Designing a minibinder for grapevine protein yippee-like

A tryptophan on a helix marks one side of this site on protein yippee-like from Vitis vinifera, alongside a strand rich in aromatic residues. The binder is a 93-residue miniprotein. All structures and binding effects here are computed rather than measured, and may be mistaken.

Target sequence: MSSSTFNVWFCCGDCGDNLFSFNGLVKELVSHRNSESRWLLFGENAGLNVKFDGRKAINQAPASVTSIQVKDEGRMTQTDLADIHCSKCDGHIGWKIIRESNNHPVVHRGQFILRSFYQDSWEKQIFAPPEETDGRRHG

Starting binder: MEEDDDELDWNVAMELNTDEDDDDPLMVHLVLRRLRDRYVFYLRVYDRNGQGAELEIEIDLDGGVSVPPPSPWLPPRVIEALEEFLRLLVKVL

Predicted complex (target, then binder):
């Protein structure tokens, strides 16, 4: 049974570019689930093709953060979150955790949160093969 | 009648590597919907020319899986890889 020959990425809902490797997926943060947003937590090195506001690379300091409580399975922690965007189309995709204050067992500084996408119908343009619409330029 | 049948959460791209066919990976886009007792995955599987098939796979929360039968666009190896990936995905959701 040969079962180890696939690669999976979670993609930008706007342009289809690969953003986070499945291998980096930690869990869904169920306490933040609502009708417009479900949050998937990814490890520190899972992100690809993501940036901060203002064209800052993910390894630079973000221009601003928002402090919120993140809750998981009844444990809360105060976090500073910076918005992250798809490098290709600049669509907002979620947040990077810049600081976490309580040594939470699951939610840690440096991780990423991917927010859900909502799509009314099965559209060819969001699911087009990458080589058809993928810009071959990097930067 | 007032069912939430348009609730879709994420898009995923999956590259299936076929060991001997070294030049034409298959792309898979999926969108998932979580219901009370199962996940429904809406998938499109296609080659580099955009030719392929759409399908649904359901996984119960207890791990039962409903997959379509094999077809020219969906050979058994592809179905097995999709099932394996989706079983892993469900464990982290």
């Amino acid at each position: 049974m040969s079962s180890s020959t696939f690669n999976v990425w979670f993609c930008c809902g706007d342009c289809g570019d690969n953003l986070f490797s499945f291998n980096g997926l930690v869990k869904e943060l169920v306490s933040h689930r609502n009708s417009e947003s479900r949050w998937l937590l990814f490890g520190e090195n899972a992100g690809l093709n993501v940036k901060f506001d203002g064209r800052k690379a993910i390894n630079q300091a973000p221009a601003s953060v928002t402090s919120i409580q993140v809750k998981d399975e009844g444990r809360m922690t105060q976090t500073d979150l910076a918005d992250i965007h798809c490098s290709k189309c600049d669509g907002h995709i979620g947040w990077k955790i810049i600081r976490e204050s309580n040594n939470h067992p699951v939610v840690h500084r440096g991780q990423f949160i991917l927010r859900s996408f909502y799509q009314d119908s099965w559209e060819k343009q969001i699911f087009a093969p990458p080589e058809e619409t993928d810009g071959r330029r990097h930067g | 009648m007032e069912e939430d049948d348009d609730e879709l959460d994420w898009n995923v791209a999956m590259e299936l590597n076929t060991d001997e066919d070294d030049d034409d990976p298959l792309m898979v886009h999926l969108v998932l919907r979580r219901l009370r007792d199962r996940y429904v995955f809406y998938l499109r599987v296609y080659d580099r020319n955009g030719q392929g098939a759409e399908l649904e796979i359901e996984i119960d929360l207890d791990g039962g899986v409903s997959v379509p039968p094999p077809s020219p666009w969906l050979p058994p190896r592809v179905i097995e890889a999709l099932e394996e990936f989706l079983r892993l995905l469900v464990k982290v959701l």

The binder's first strand, D9 to N17, makes backbone hydrogen bonds with target T5, N7, W9, C11 and F117. Its helix rests on target F6, V8, F22 and L25, while its second and third strands meet that tryptophan, target W122. Each trial alters the working design, meaning the best binder so far.

Do L43→F and L89→F improve predicted binding? No, they are roughly neutral. Binder position 43, in the third strand, has no stable target contact either way. In the helix, F89 reaches target F10 and L25 as well as F22, and the pose shifts, but the extra contact brings no clear benefit. Neither substitution is kept.

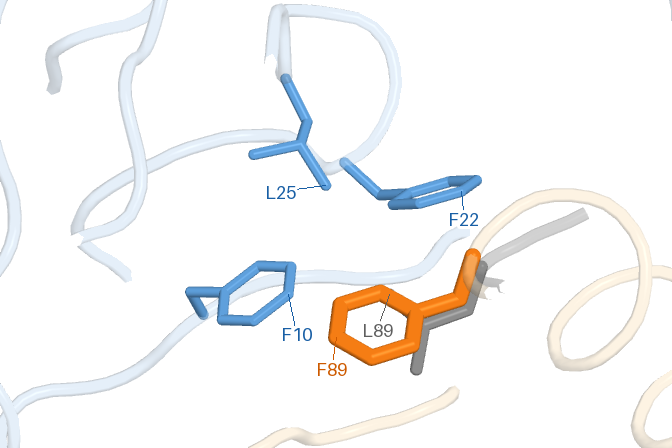
L89→F beside target F10, F22 and L25, with the old side chain gray, the new one orange and target residues blue. These views use one predicted model apiece and draw its polar contacts as dashes; the text goes by what most predictions agree on, which may be fewer bonds.

What verdict describes the predicted effect of L89→A on binding? Decline. Alanine only grazes target F22, which leucine covers, and binder M14 and F85 lose their packing against target F6. A methyl group is probably too small for this hydrophobic patch, so L89 stays.

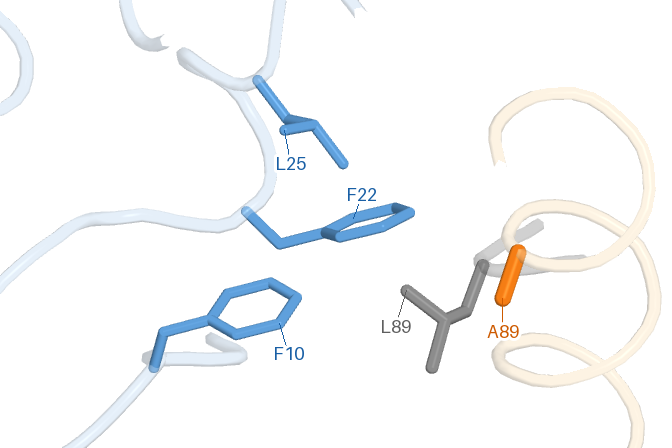
L89→A beside target F10, F22 and L25.

Should Y42→I be a priority? There is no particular reason, as predicted binding is about unchanged. This third-strand residue leaves target W122 and just brushes E123. The pose shifts and binder R44 forms a salt bridge with target E123, which may help compensate. Y42 stays.

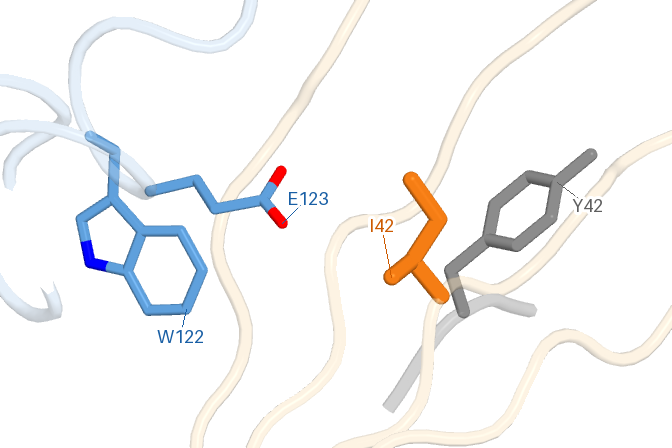
Y42→I with target W122 and E123.

What is the net effect of H29→F? Essentially none on modelled binding. The second-strand histidine has no lasting target contact, and phenylalanine only skims target I126, probably burying too little surface to matter. It is not adopted.

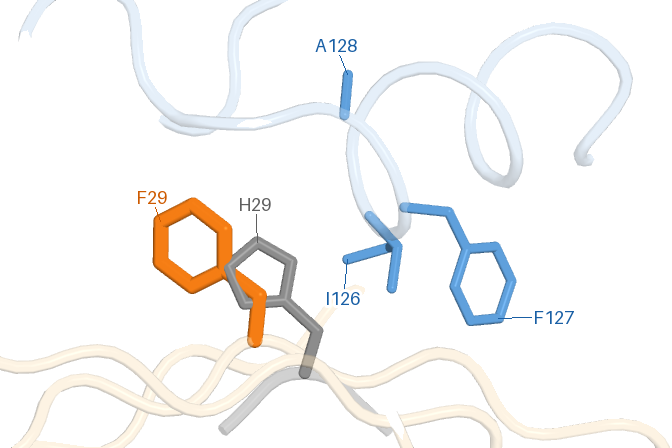
H29→F near target I126, F127 and A128.

What is Y46→F expected to do to binding strength? Probably nothing. This third-strand ring makes no consistent contact with the target, with or without its hydroxyl, and the working design stands.

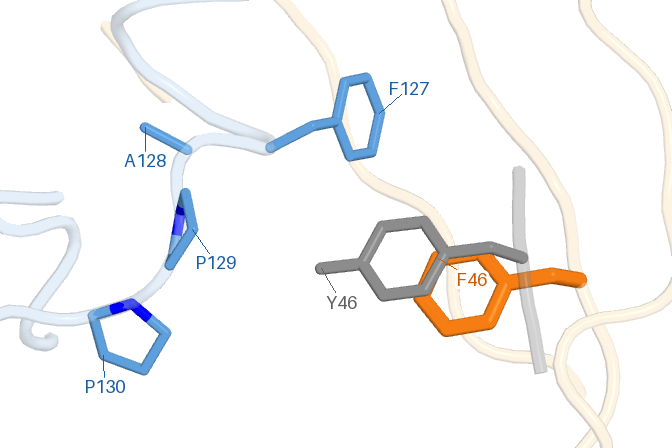
Y46→F near target F127, A128, P129 and P130.

Do D9→L and M14→R improve binding? No, they are predicted to make it far worse. In the working design's first strand, D9 bonds to the backbone of target F117 and M14 lies against target F6 and V8. The variant cannot be placed reliably, so its contacts are unknown. A charge facing that greasy surface is a plausible cause, though D9→L may contribute. Both are dropped.

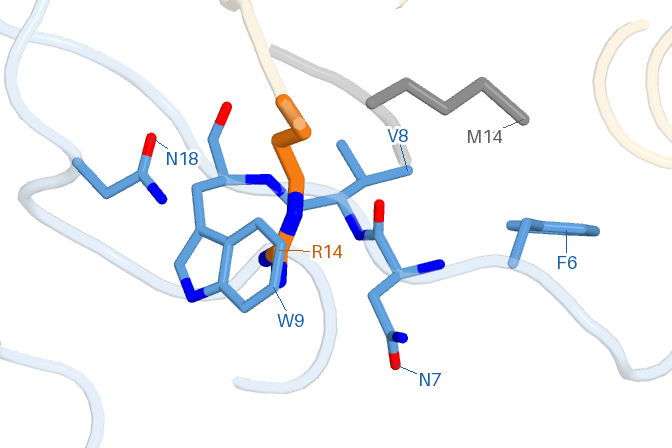
M14→R, laid onto the earlier design's pose, with target F6, N7, V8, W9 and N18.

What do A13→Y and M14→H do to predicted binding? Decline, and a steep one. Binder A13 pairs with the backbone of target W9, next to M14 on target F6 and V8, but the variant has no dependable pose. Polar histidine may replace methionine poorly, although the tyrosine's effect cannot be separated. Neither is kept.

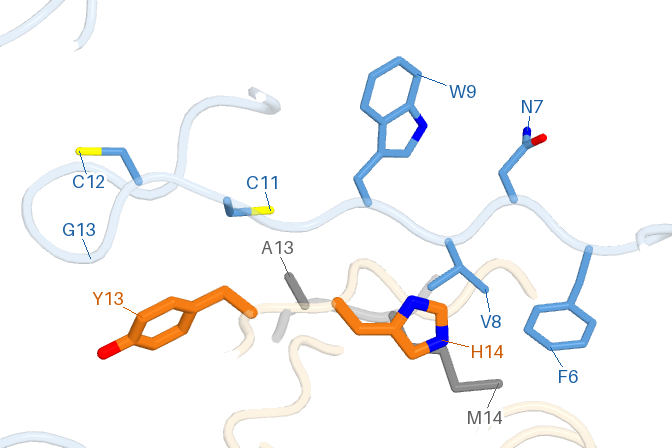
A13→Y and M14→H near target F6, V8, W9 and C11.

Should V31→L with P70→N be prioritized? Yes, predicted binding rises. Second-strand position 31 still rests on target W122, and loop position 70 remains without a regular partner. The pose shifts, bringing binder L8 against target S116, and binder D9 and N11 against target F117. The longer leucine may seat the binder better, but neither substitution is tested alone. Both enter the working design.

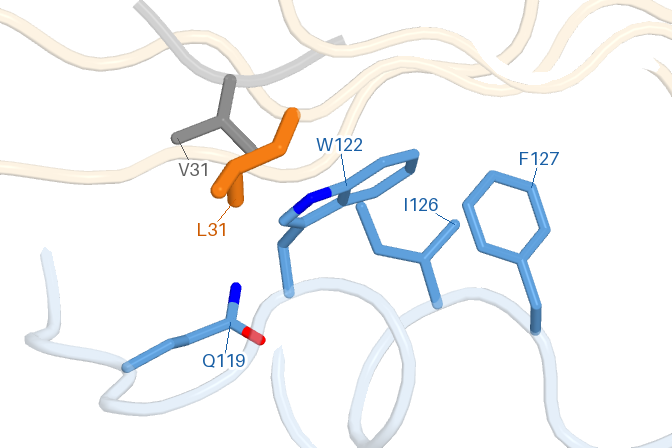
V31→L with target Q119, W122, I126 and F127.

What is the net effect of Y42→F, R44→M and E84→K? No net change in binding is predicted. In the third strand, F42 engages target W122 more fully than tyrosine now does, and M44 adds target I126 to arginine's contacts with W122 and F127. Helix position 84 touches target F6 with either charge, perhaps through its hydrocarbon stem. None is carried forward.

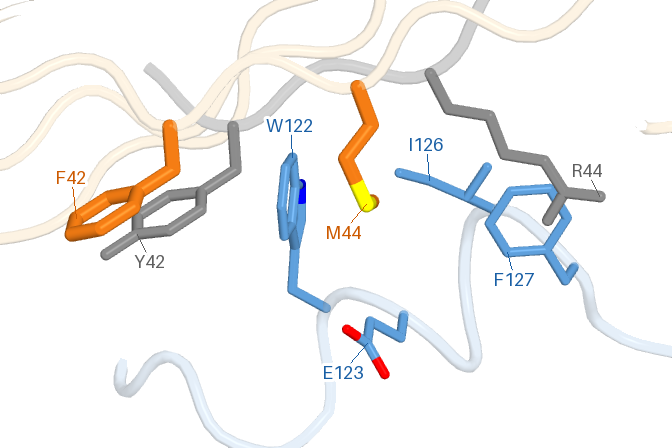
R44→M and Y42→F with target W122, E123, I126 and F127.

What would N11→S, D24→Q and F85→W be expected to do to binding? Probably nothing. First-strand S11 keeps the backbone pairing with target C11 but loses asparagine's packing and other hydrogen bonds. Loop position 24 has no settled contact either way. In the helix, W85 covers target F6, V8 and F22 as phenylalanine does, suggesting room for a larger ring. The working design is unchanged.

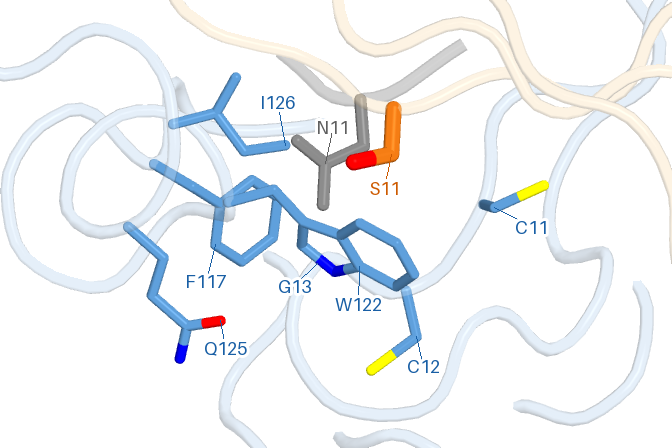
N11→S near target C11, C12, F117 and I126.

Do A13→F and F85→I improve binding? No, modelled binding worsens. Binder F13 keeps the backbone bond to target W9 without adding packing, while I85 retains target F6 and V8 but loses F22. Isoleucine may be too short to span the patch. The pair is discarded.

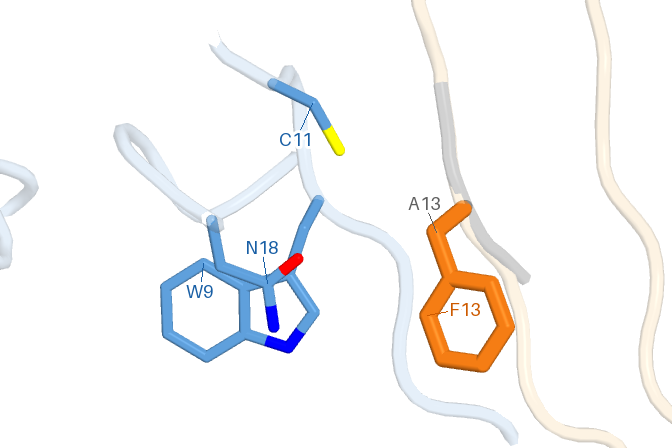
A13→F near target W9, C11 and N18.

Which word sums up the predicted effect of L30→M on binding? Improvement. Neither side chain at this second-strand position holds a target contact. Binder L31 gains packing with target Q119 and binder V92 loses it with target K27, which does not clearly explain the result. M30 is carried forward.

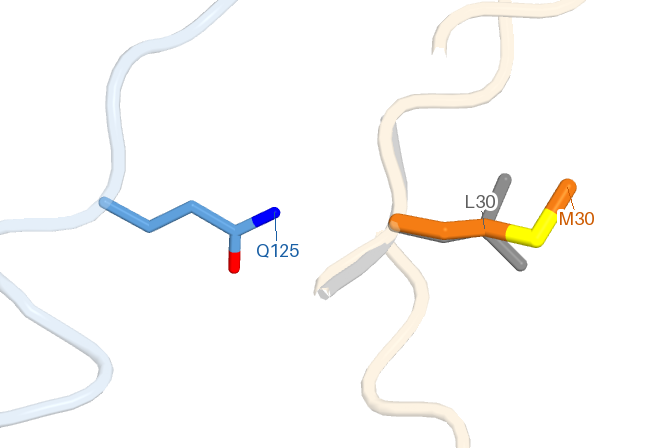
L30→M near target Q125.

Should F85→Y with L93→I be prioritized? No, predicted binding falls sharply. Binder Y85 keeps target F6 and V8 but loses F22, perhaps because its hydroxyl suits the nonpolar patch poorly. At the binder's tip, I93 makes only glancing contacts where leucine lies against target L25 and E28. The backbone bond from binder N17 to target T5 also goes. Either substitution could be responsible, and neither is kept.

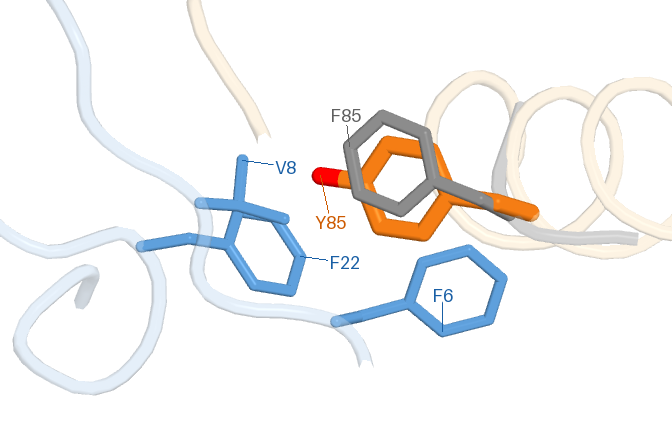
F85→Y with target F6, V8 and F22.

What is the net effect of A13→F, H29→Q and V92→K? A net gain in predicted binding. This time binder F13 adds packing against target W9 to its backbone bond, and binder E15 also meets W9. Binder Q29 stays against target I126 but loses histidine's hydrogen bond. In the helix, K92 keeps valine's contact with target L25, reaches F22 and bonds to the L25 backbone, as suits a long hydrocarbon stem with a polar tip. The credit cannot be divided, and all three join the working design.

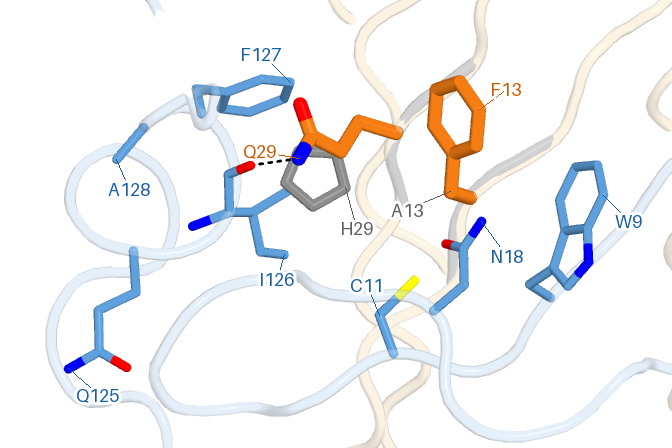
A13→F and H29→Q near target W9, C11, I126 and F127.

What are D5→L, E7→V and F13→K expected to do to binding? Probably weaken it. In the binder's opening loop, L5 gains contact with target E36 and position 7 stays on target Y118. Binder K13 touches target C11 and hydrogen bonds to G16 and N18, but neither it nor binder E15 now packs against target W9. The new polar bonds may not repay the lost aromatic contact. All three are dropped.

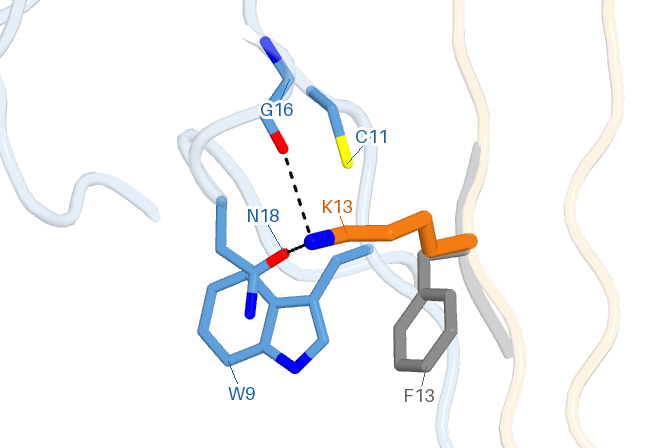
F13→K with target W9, C11, G16 and N18.

Do P68→E and E83→K improve binding? No, the prediction is worse. Neither binder position, in a loop and the helix respectively, has a stable target contact before or after. Packing grows around target S3, S4 and F6, while binder E7 leaves target Y118. These contacts offer no clear explanation, and the working design stands.

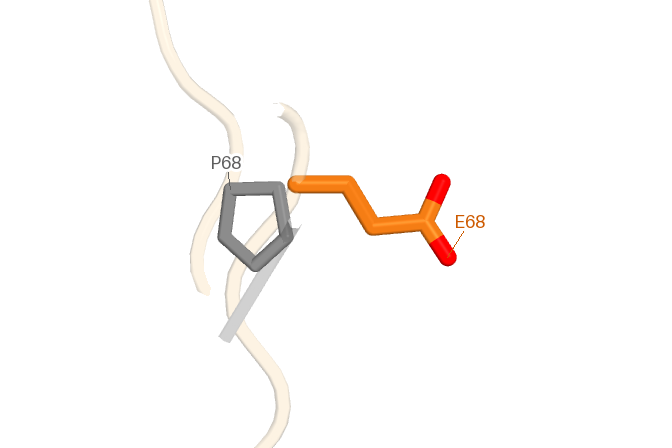
P68→E, with no target residue close enough to be drawn.

What verdict fits the predicted effect of D9→A and M14→V on binding? Decline. Binder A9 keeps its contacts with target F117 but loses aspartate's hydrogen bond to the Q119 backbone. Binder V14 still touches target F6 and V8, while binder W10 and R33 lose bonds to target R115 and Q119, respectively. These losses may outweigh the contacts gained elsewhere, so D9 and M14 stay.

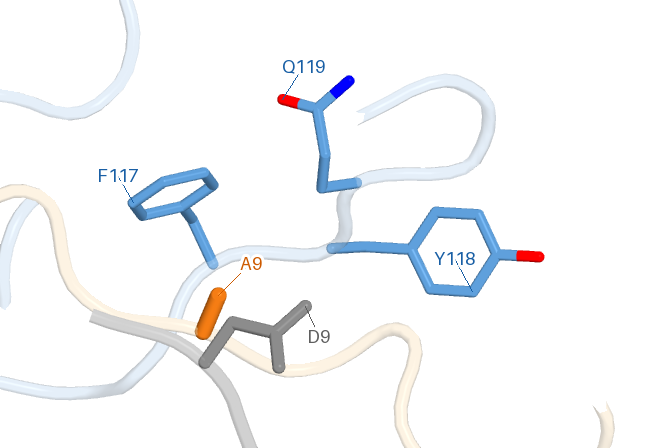
D9→A with target F117, Y118 and Q119.

Should W10→Y with M14→V be prioritized? No, computed binding drops greatly. First-strand W10 nestles among target F10, R38, W39, L40, L114 and S116 and bonds to the R115 backbone, whereas tyrosine keeps only R38 and L40. The pose shifts, and binder position 14 trades target F6 for F10 while keeping V8. The smaller ring probably underfills the pocket, though valine may share the blame. Neither is adopted.

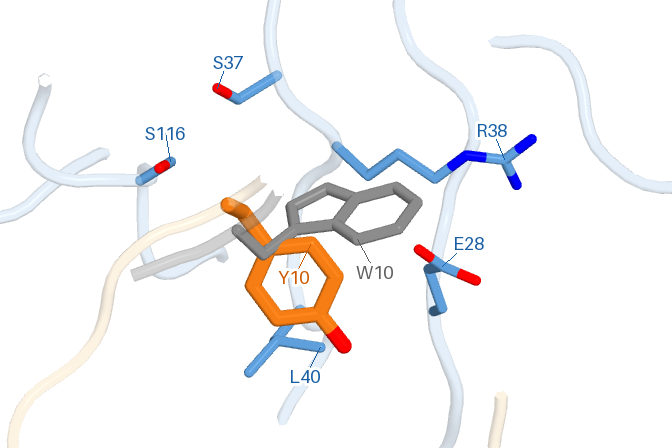
W10→Y, with the old binder laid onto the new pose, near target E28, S37, R38, L40 and S116.

The best design overall carries A13→F, H29→Q, L30→M, V31→L, P70→N and V92→K. It is predicted to bind far better than the starting binder, and its interface is modelled with confidence.

Final binder: MEEDDDELDWNVFMELNTDEDDDDPLMVQMLLRRLRDRYVFYLRVYDRNGQGAELEIEIDLDGGVSVPPNSPWLPPRVIEALEEFLRLLVKKL

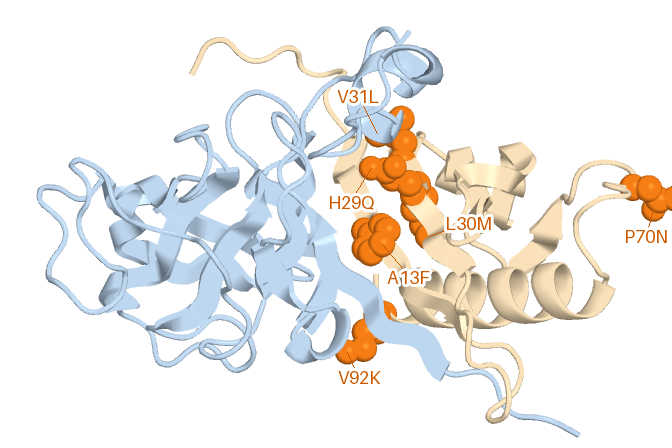
The whole final complex, with the target pale blue, the binder pale orange and side chains that differ from the start as orange spheres.

The predictions favor a binder whose first strand pairs with the target's backbone and covers the hydrophobic surface beside it. That means tryptophan at binder position 10 for the pocket around target L40 and L114, phenylalanine at 13 against target W9, methionine at 14 over target F6 and V8, and aspartate at 9 to bond with target Q119. Around target F22 they favor phenylalanine or tryptophan at binder position 85 and leucine or phenylalanine at 89. Binder K92, L31 against target W122, and M30 also belong to the favored combination, though M30 is the only gain tested alone. Binder positions 42, 43, 44, 46 and 84 tolerate the replacements tried.

The predictions disfavor alanine at binder position 89. With less certainty, because the substitutions come in groups, they also disfavor isoleucine or tyrosine at 85, tyrosine at 10, lysine at 13, and arginine, histidine or valine at 14.